Mutating an antibody Fv against a TusA family sulfurtransferase

A tyrosine sits on a loop between a strand and a helix in a TusA family sulfurtransferase from Thermoproteota, offering both an aromatic ring to pack against and a hydroxyl for hydrogen bonding. That strand, loop and helix formed the site for an antibody Fv. Nothing was tested at the bench, so all structures and effects on binding here are computed predictions.

Target sequence: MSSDRYSPKVKLDVRGYVCPYPVLMTIKALEGLKPGEVLEVIFDNPPTCENLPPAVKREGHEVISLEDIEPGVWKAMVRKRRL

Starting Fv: VH: QVQLVQSGAEVKKPGSSVKVSCKASGGTFSNYAVGWVRQAPGQGLEWVGSVLPFIDMANYARKFQGRVTITADKSSNIAYMELTSLRFEDTAVYYCARGDRDIGDVINARSLFGMEVWGQGTTVTVSS VL: QSALTQPPSASGSPGQSVTISCTGTYNDVGYYDYVSWYQQHAGKVPKLMIFEDSKRPSGVPDRFSGSKSGNTASLTVSGLQAEDEADYYCSSLTRGTMILVFGGGTKLTVL

A model of the two together, with the target as the first chain:
Amino acid sequence: MSSDRYSPKVKLDVRGYVCPYPVLMTIKALEGLKPGEVLEVIFDNPPTCENLPPAVKREGHEVISLEDIEPGVWKAMVRKRRL
Amino acid sequence: QVQLVQSGAEVKKPGSSVKVSCKASGGTFSNYAVGWVRQAPGQGLEWVGSVLPFIDMANYARKFQGRVTITADKSSNIAYMELTSLRFEDTAVYYCARGDRDIGDVINARSLFGMEVWGQGTTVTVSS
Amino acid sequence: QSALTQPPSASGSPGQSVTISCTGTYNDVGYYDYVSWYQQHAGKVPKLMIFEDSKRPSGVPDRFSGSKSGNTASLTVSGLQAEDEADYYCSSLTRGTMILVFGGGTKLTVL
Repeated sequence: MSSDRYSPKVKLDVRGYVCPYPVLMTIKALEGLKPGEVLEVIFDNPPTCENLPPAVKREGHEVISLEDIEPGVWKAMVRKRRL
Repeated sequence: QVQLVQSGAEVKKPGSSVKVSCKASGGTFSNYAVGWVRQAPGQGLEWVGSVLPFIDMANYARKFQGRVTITADKSSNIAYMELTSLRFEDTAVYYCARGDRDIGDVINARSLFGMEVWGQGTTVTVSS
Repeated sequence: QSALTQPPSASGSPGQSVTISCTGTYNDVGYYDYVSWYQQHAGKVPKLMIFEDSKRPSGVPDRFSGSKSGNTASLTVSGLQAEDEADYYCSSLTRGTMILVFGGGTKLTVL
């Protein structure tokens, strides 16, 4: 199920990367977004499920969702912090 | 349909610097990582490094760290590779390359894992 | 030296099959599914033949196939033709980096 209210401004595919790169690339991509814009991140590195949400929140951003989309593949939706 | 067009051949002295350009036309630029590969005369392909223009992230092979800078100008769709402190063994053809697999509006960090599109190459000759 | 080891040469007669190997470490070859193979004719730019270990780009005939077992990737060229005479390079992404490595290349001769 999809919702247009969470339509991402940017999609980032980092499958194949391992720590720390999925998190670093996510934070870097968020730097290029305007306040309130949404980033979609697709990854297949299991530790990133645990590492991404705290890192994103530490930068002030919001994790909207984190879902399995296939076995071993996850999608995170992240909102750029507001000013 | 994307093409990569590189700057022309250069003859340089040892100790100098060279900056090679790679312009993308006929497609999007900022969503794809651009890689740099060199080939010395009679030798194989050697990775130099890459840039992902959207997030301004560059990575360099260990052999070149400290001597290479890879950048991108998203407004002009040009990637650059600058190699400093040139040595005779830096004589090579320098290629830019990237993937071109259609993944829509996605930033394709994986475009280097199979590079369909290659520039024509830039010959850099280091000679005294 | 090259992080990935390829035989310096290989040969076969027209119609035969030739397999070129590419061996590295677990971190260089075995971990990801990102081995690529490039064909380079003399004086030409490289051409992608295989990506993601075994996938063919559009326009590459199915007589070119890629496989991997453990830390060794293989390119097999079946139904060998004169135009297959070229240098072949493997490449892969090293685990935990954005750094590619190339094999030293294999000169394929069609006898």

Numbering runs sequentially along each chain rather than following an antibody scheme. Antibody residues are marked HC (heavy chain) or LC (light chain), and residues without a prefix belong to the target.

The tyrosine is Tyr17, and in the starting model HC Ala109, HC Phe113 and LC Met98 gathered around it. CDR-H3 ran along the strand, with HC Ile107 hydrogen bonding backbone to backbone with Lys11 and Asp13, and HC Arg110 forming a salt bridge with Asp13. CDR-H2 covered the helix around Met25, while CDR-L1 touched the loop. Each mutant was made from, and compared with, the best design so far, called the parent sequence.

1. HC F54W ranked lower than the starting sequence. In CDR-H2, HC Phe54 had rested on Val10 of the strand, whereas tryptophan left that residue and only grazed Met25 and Lys28 on the helix. The larger ring may have been harder to seat there.

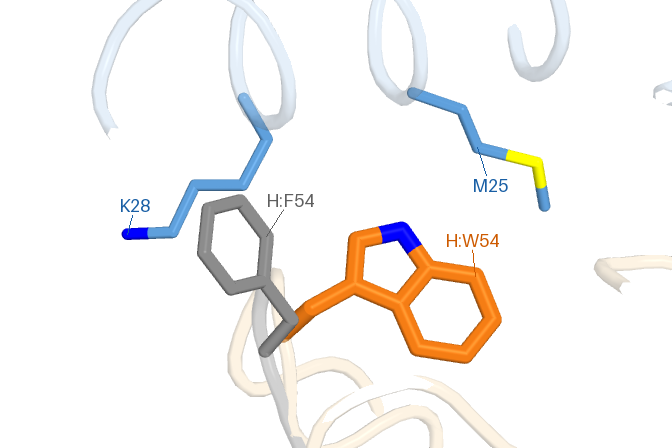
HC F54W near target Met25 and Lys28, with the old binder overlaid on the new pose, the old side chain gray, the new one orange and target residues blue. Dashes in these pictures mark polar contacts in a single prediction; the discussion ignores those that don't recur across predictions.

2. LC G96S scored above the parent sequence and was carried forward. The CDR-L3 glycine had only brushed Val18 and Tyr21, and serine made no lasting contact of its own. Next door, however, LC Arg95 gained a hydrogen bond to the Gly16 backbone. Serine is less flexible than glycine, so it may have helped position its neighbor.

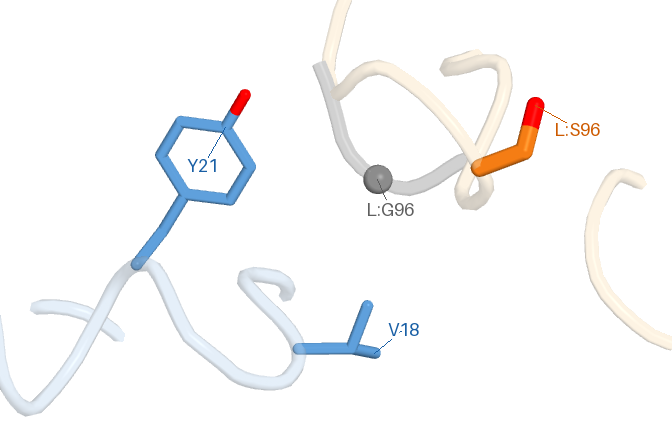
LC G96S with target Val18 and Tyr21.

3. HC A109M ranked far lower. In CDR-H3, alanine had packed against Tyr17 and Met25 while its backbone hydrogen bonded to Asp13 and Tyr17. Methionine kept the packing but neither bond, and HC Met57 and LC Tyr32 lost their contacts with Tyr21 and Val18, respectively. In this background, the longer side chain apparently unsettled the fit.

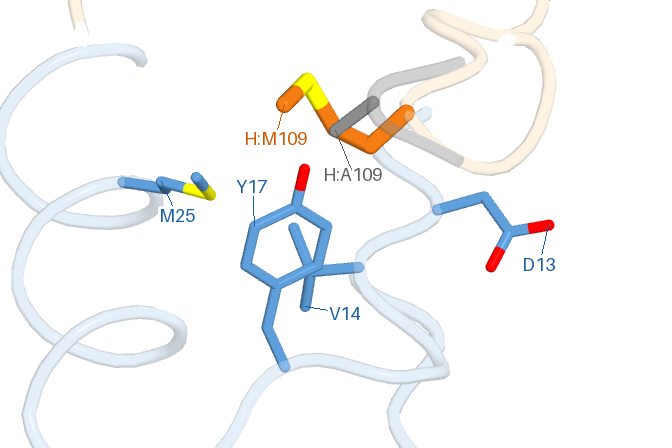
HC A109M with target Asp13, Val14, Tyr17 and Met25.

4. Pairing HC N108I with HC A109M scored below the parent sequence. Isoleucine, like asparagine, merely skimmed Asp13. Methionine kept the backbone bond to Asp13 but not the one to Tyr17. The light chain gained packing on Gly16, while losing the LC Arg95 bond to it and the LC Tyr32 contact with Val18. The drop was milder than with methionine alone, perhaps because more of the backbone pairing survived.

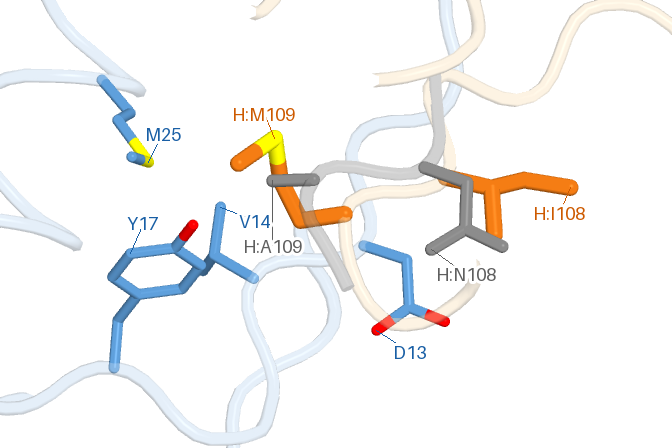
HC A109M and HC N108I with target Asp13, Val14, Tyr17 and Met25.

5. HC F54W together with HC A109M ranked far lower. This time tryptophan lay against Val10 and Ala29, and methionine retained the bond to Tyr17 but lost the one to Asp13. The extra hydrophobic contact evidently did not compensate, though the blame cannot be divided between the mutations.

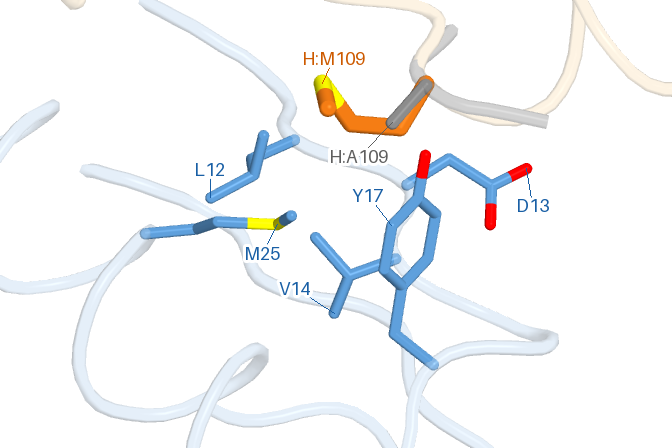
HC A109M with target Leu12, Asp13, Val14, Tyr17 and Met25.

6. The combination of HC F113I and LC R95V scored below the parent sequence. The CDR-H3 phenylalanine had covered Gly16 and Tyr17, and the shorter isoleucine had no stable contact. Valine still touched Val18, but its side chain cannot donate a hydrogen bond, and the bond to Gly16 disappeared. Either loss on the target loop could have mattered.

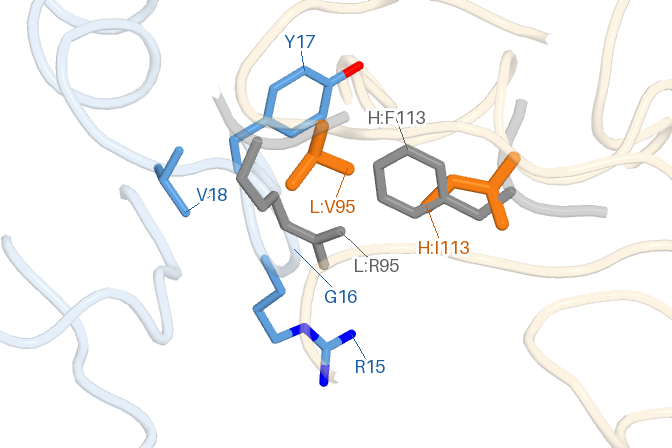
LC R95V and HC F113I with target Arg15, Gly16, Tyr17 and Val18.

7. HC F54W, now alone in the LC Ser96 background, ranked lower. Tryptophan gave up Val10 for a glancing touch on Lys28. LC Tyr34 and LC Leu93 picked up contacts with the target loop, while LC Arg95 lost its bond to Gly16. As in the first mutant, the bigger ring seemed a poorer fit.

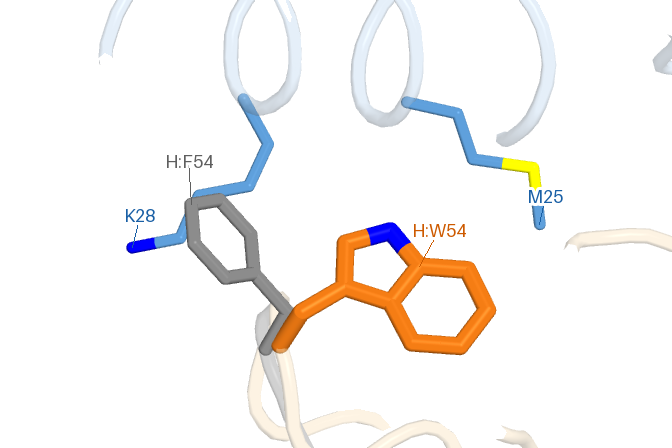
HC F54W near target Met25 and Lys28, with the old binder overlaid on the new pose.

8. LC Y31R ranked about level with the parent sequence and was not kept. Neither tyrosine nor arginine at this CDR-L1 position held a contact with the target, which probably explains why a new positive charge mattered so little. Elsewhere, HC Ala109 gained packing on Val14.

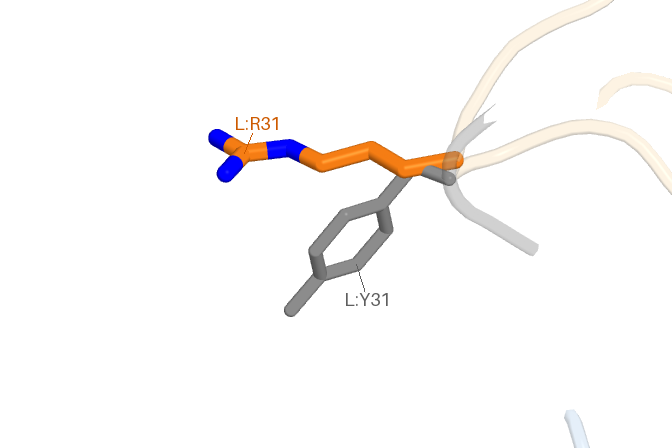
LC Y31R, with the old binder overlaid on the new pose and no target residue close enough to draw.

9. HC D105L with HC F113Y scored below the parent sequence. The CDR-H3 aspartate had scarcely touched Lys11, while leucine packed on Val10 and made a backbone hydrogen bond with Lys11. Tyrosine, though, lost phenylalanine's contacts with Gly16 and Tyr17, and the LC Arg95 bond to Gly16 went too. Losses on the loop may have outweighed gains on the strand.

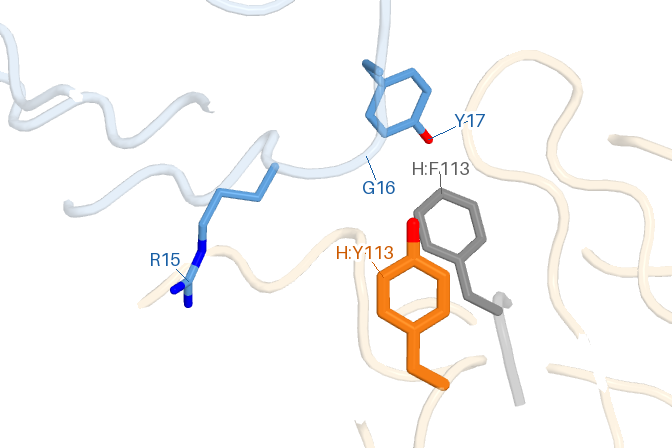
HC F113Y with target Arg15, Gly16 and Tyr17.

10. A mutant carrying HC F113R and LC Y34S ranked lower. Arginine only brushed Arg15 and Gly16, leaving Tyr17 and bringing a positive charge near another. Serine lost the faint CDR-L1 contact with Gly16, and LC Tyr32 came off Val18. Stripping aromatic cover from the loop was a plausible cause, although neither mutation was tried alone.

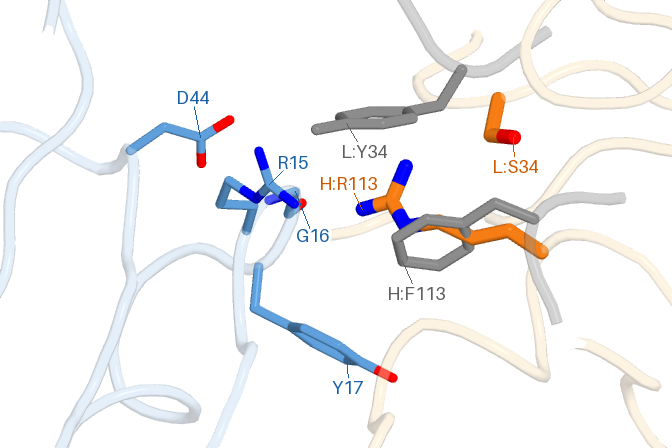
HC F113R and LC Y34S with target Arg15, Gly16, Tyr17 and Asp44.

11. HC N31K combined with HC A109M ranked higher, and both mutations entered the parent sequence. Methionine now kept both of alanine's backbone bonds and packed against Leu12, Asp13, Val14 and Tyr17. HC Met57 traded Tyr21 for Lys28, HC Ile103 reached Asp13 and HC Leu112 reached Tyr17, though the LC Arg95 bond was lost. Only the CDR-H1 lysine separated this mutant from the third, yet neither it nor the asparagine it replaced held a target contact. The contacts do not reveal how it helped.

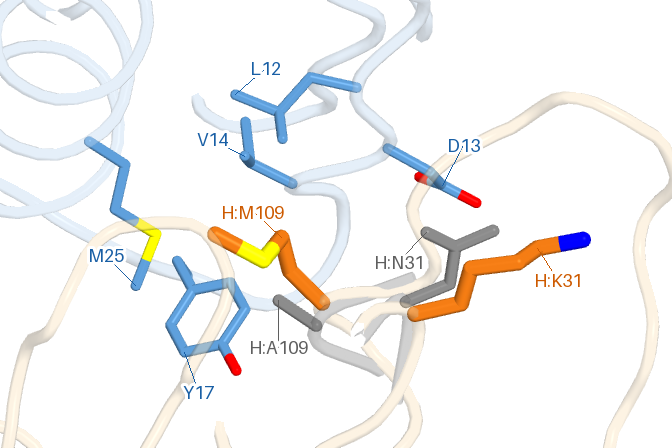
HC A109M and HC N31K with target Leu12, Asp13, Val14, Tyr17 and Met25.

12. HC D105S scored far below the new parent sequence. By now the aspartate packed against Lys11 and formed a salt bridge with it, while the short, neutral serine hardly reached it. Despite some new contacts elsewhere, HC Met109 came off Leu12 and HC Met57 off Leu24. The charge pair had probably helped anchor CDR-H3 to the strand.

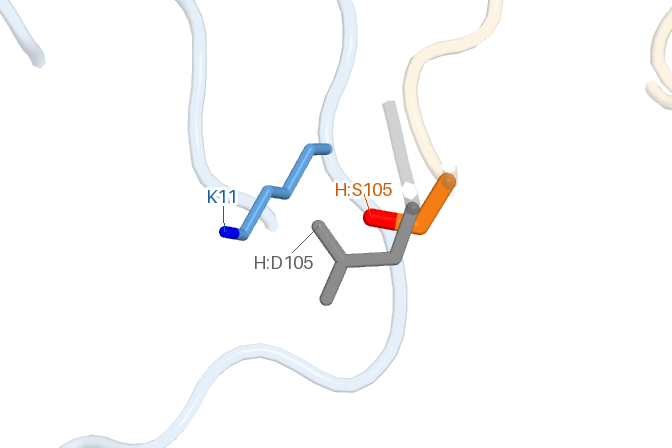
HC D105S with target Lys11.

13. LC S96G, a return to the original residue, ranked higher and was kept. In the current parent sequence, the serine's backbone had bonded to Tyr21, whereas glycine bonded backbone to backbone with Gly16. HC Asn59 now hydrogen bonded to Tyr21, HC Met57 packed on that ring, and HC Phe54 met Leu12. HC Arg110 moved away from the like charge of Arg15, though it and HC Ile103 lost packing on Asp13. With the heavy chain altered, glycine's flexibility seemingly suited the pose better.

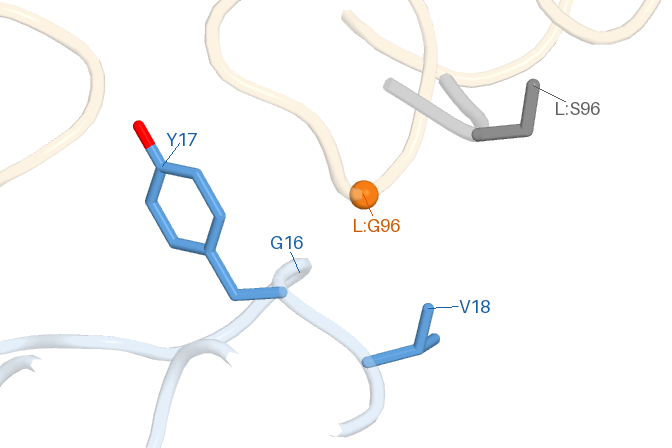
LC S96G near target Gly16, Tyr17 and Val18, with the old binder overlaid on the new pose.

14. HC M109F ranked far lower. Methionine had lain against Val14 and Met25 with its backbone bonded to Asp13 and Tyr17. Phenylalanine packed on Tyr17 and Met25 but made neither bond, and CDR-H2 lost contacts with Leu12, Tyr21 and Lys28. A rigid ring probably could not adapt to this space as methionine had.

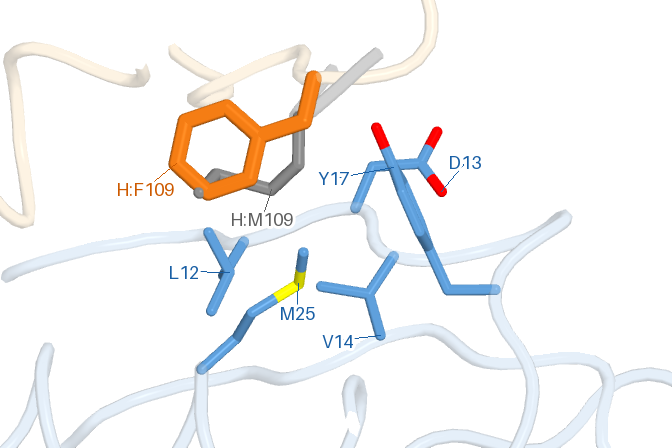
HC M109F with target Leu12, Asp13, Val14, Tyr17 and Met25.

15. HC M57R scored far below the parent sequence. This CDR-H2 methionine had stretched across Tyr21, Leu24, Met25 and Lys28, and arginine kept only Tyr21. The pose shifted, bringing HC Leu52 onto Tyr17 and Tyr21 and pulling HC Asp105 off Lys11. A positive charge likely fitted poorly on a largely hydrophobic helix face bordered by a lysine.

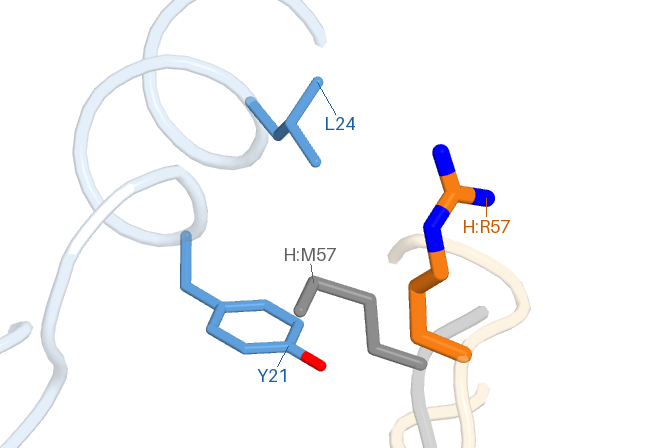
HC M57R near target Tyr21 and Leu24, with the old binder overlaid on the new pose.

16. On its own, HC N108I ranked far lower. Asparagine had only grazed Asp13, while isoleucine packed on Leu12. However, HC Phe54 moved from Leu12 to Ala29, HC Met57 lost Leu24, and HC Asn59 lost its bond to Tyr21. In this background, the new hydrophobic contact appeared to come at the expense of CDR-H2.

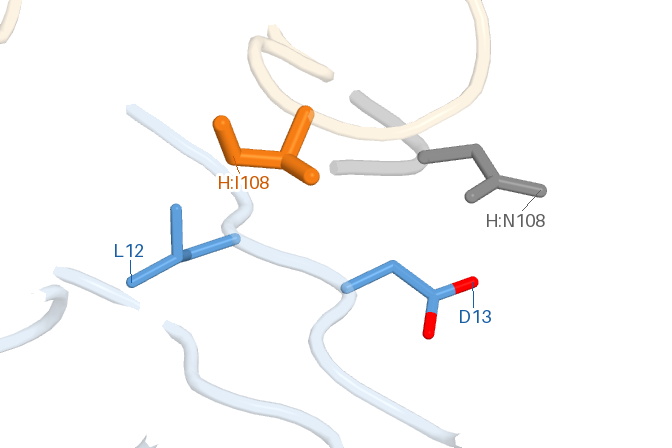
HC N108I with target Leu12 and Asp13.

17. HC D105S plus HC N108I scored far below the parent sequence. The mutant removed the charge that paired with Lys11 and replaced the asparagine beside Asp13. No reliable pose emerged, so its contacts could not be read, but each mutation had also been costly alone.

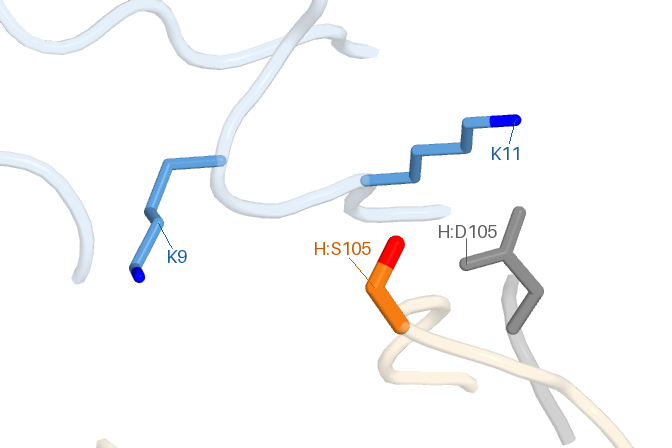
HC D105S with target Lys9 and Lys11.

18. Reverting with HC M109A ranked far lower. Alanine touched Tyr17 and kept the bond to it, but lost Val14, Met25 and the backbone bond to Asp13. CDR-H2 shed contacts with Leu12, Tyr21 and Lys28. HC Arg110 regained its salt bridge with Asp13, but also its closeness to Arg15. The HC Lys31 mutation was therefore not enough by itself, and methionine seemed to fill space that alanine left empty.

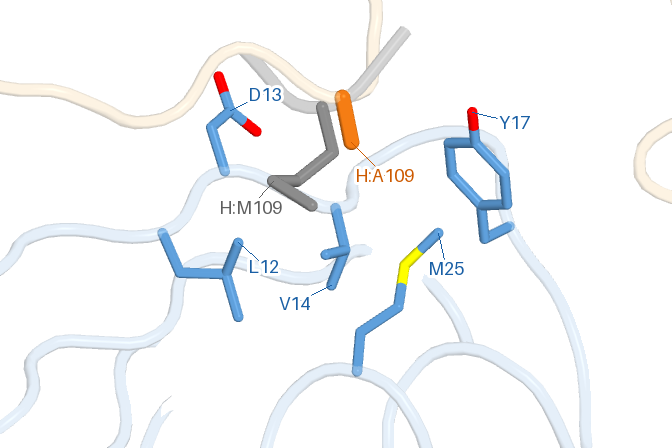
HC M109A with target Leu12, Asp13, Val14, Tyr17 and Met25.

The best design overall was mutant 13, which ranked far higher than the starting sequence and had a confidently predicted interface. Because the light chain mutation was reversed, it differed from the start only by HC N31K and HC A109M.

Final Fv: VH: QVQLVQSGAEVKKPGSSVKVSCKASGGTFSKYAVGWVRQAPGQGLEWVGSVLPFIDMANYARKFQGRVTITADKSSNIAYMELTSLRFEDTAVYYCARGDRDIGDVINMRSLFGMEVWGQGTTVTVSS VL: QSALTQPPSASGSPGQSVTISCTGTYNDVGYYDYVSWYQQHAGKVPKLMIFEDSKRPSGVPDRFSGSKSGNTASLTVSGLQAEDEADYYCSSLTRGTMILVFGGGTKLTVL

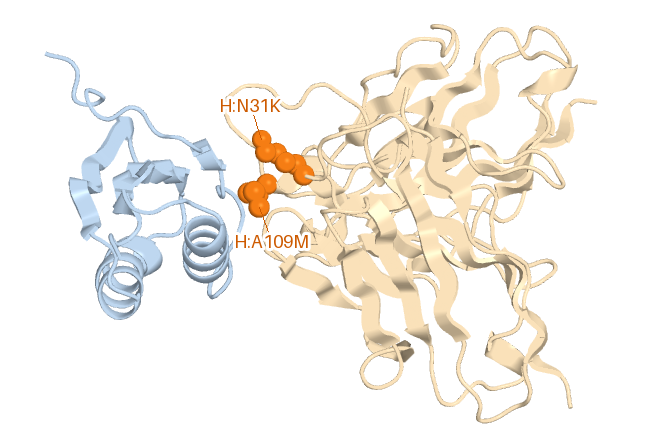
The final complex, with the target pale blue, the binder pale orange and the side chains that differ from the start as orange spheres.

For this target, the predictions favored a CDR-H3 paired with the strand's backbone at Lys11 and Asp13, through HC Ile107 and HC Met109, with an acidic side chain at HC 105 facing Lys11. They favored a flexible, hydrophobic methionine at HC 109 against Val14 and Met25, but only alongside HC Lys31. In that setting, alanine appeared too small and phenylalanine too rigid.

On the helix, the models preferred hydrophobic cover from HC Ile55, HC Met57 and LC Met98, with polar HC Asn59 bonding to Tyr21 and HC Phe54 resting on nearby Leu12. Around Tyr17, they favored hydrogen bonds to the loop's backbone from HC Arg110, LC Tyr32 and LC Gly96, although the choice of glycine depended on the heavy chain.

The predictions argued against tryptophan at HC 54, arginine at HC 57, serine at HC 105 and isoleucine at HC 108. Replacing HC Phe113 also looked unpromising, though it was only tried alongside other mutations. Across the site, added packing was generally disfavored when it came with the loss of hydrogen bonds to the strand or of cover on the helix.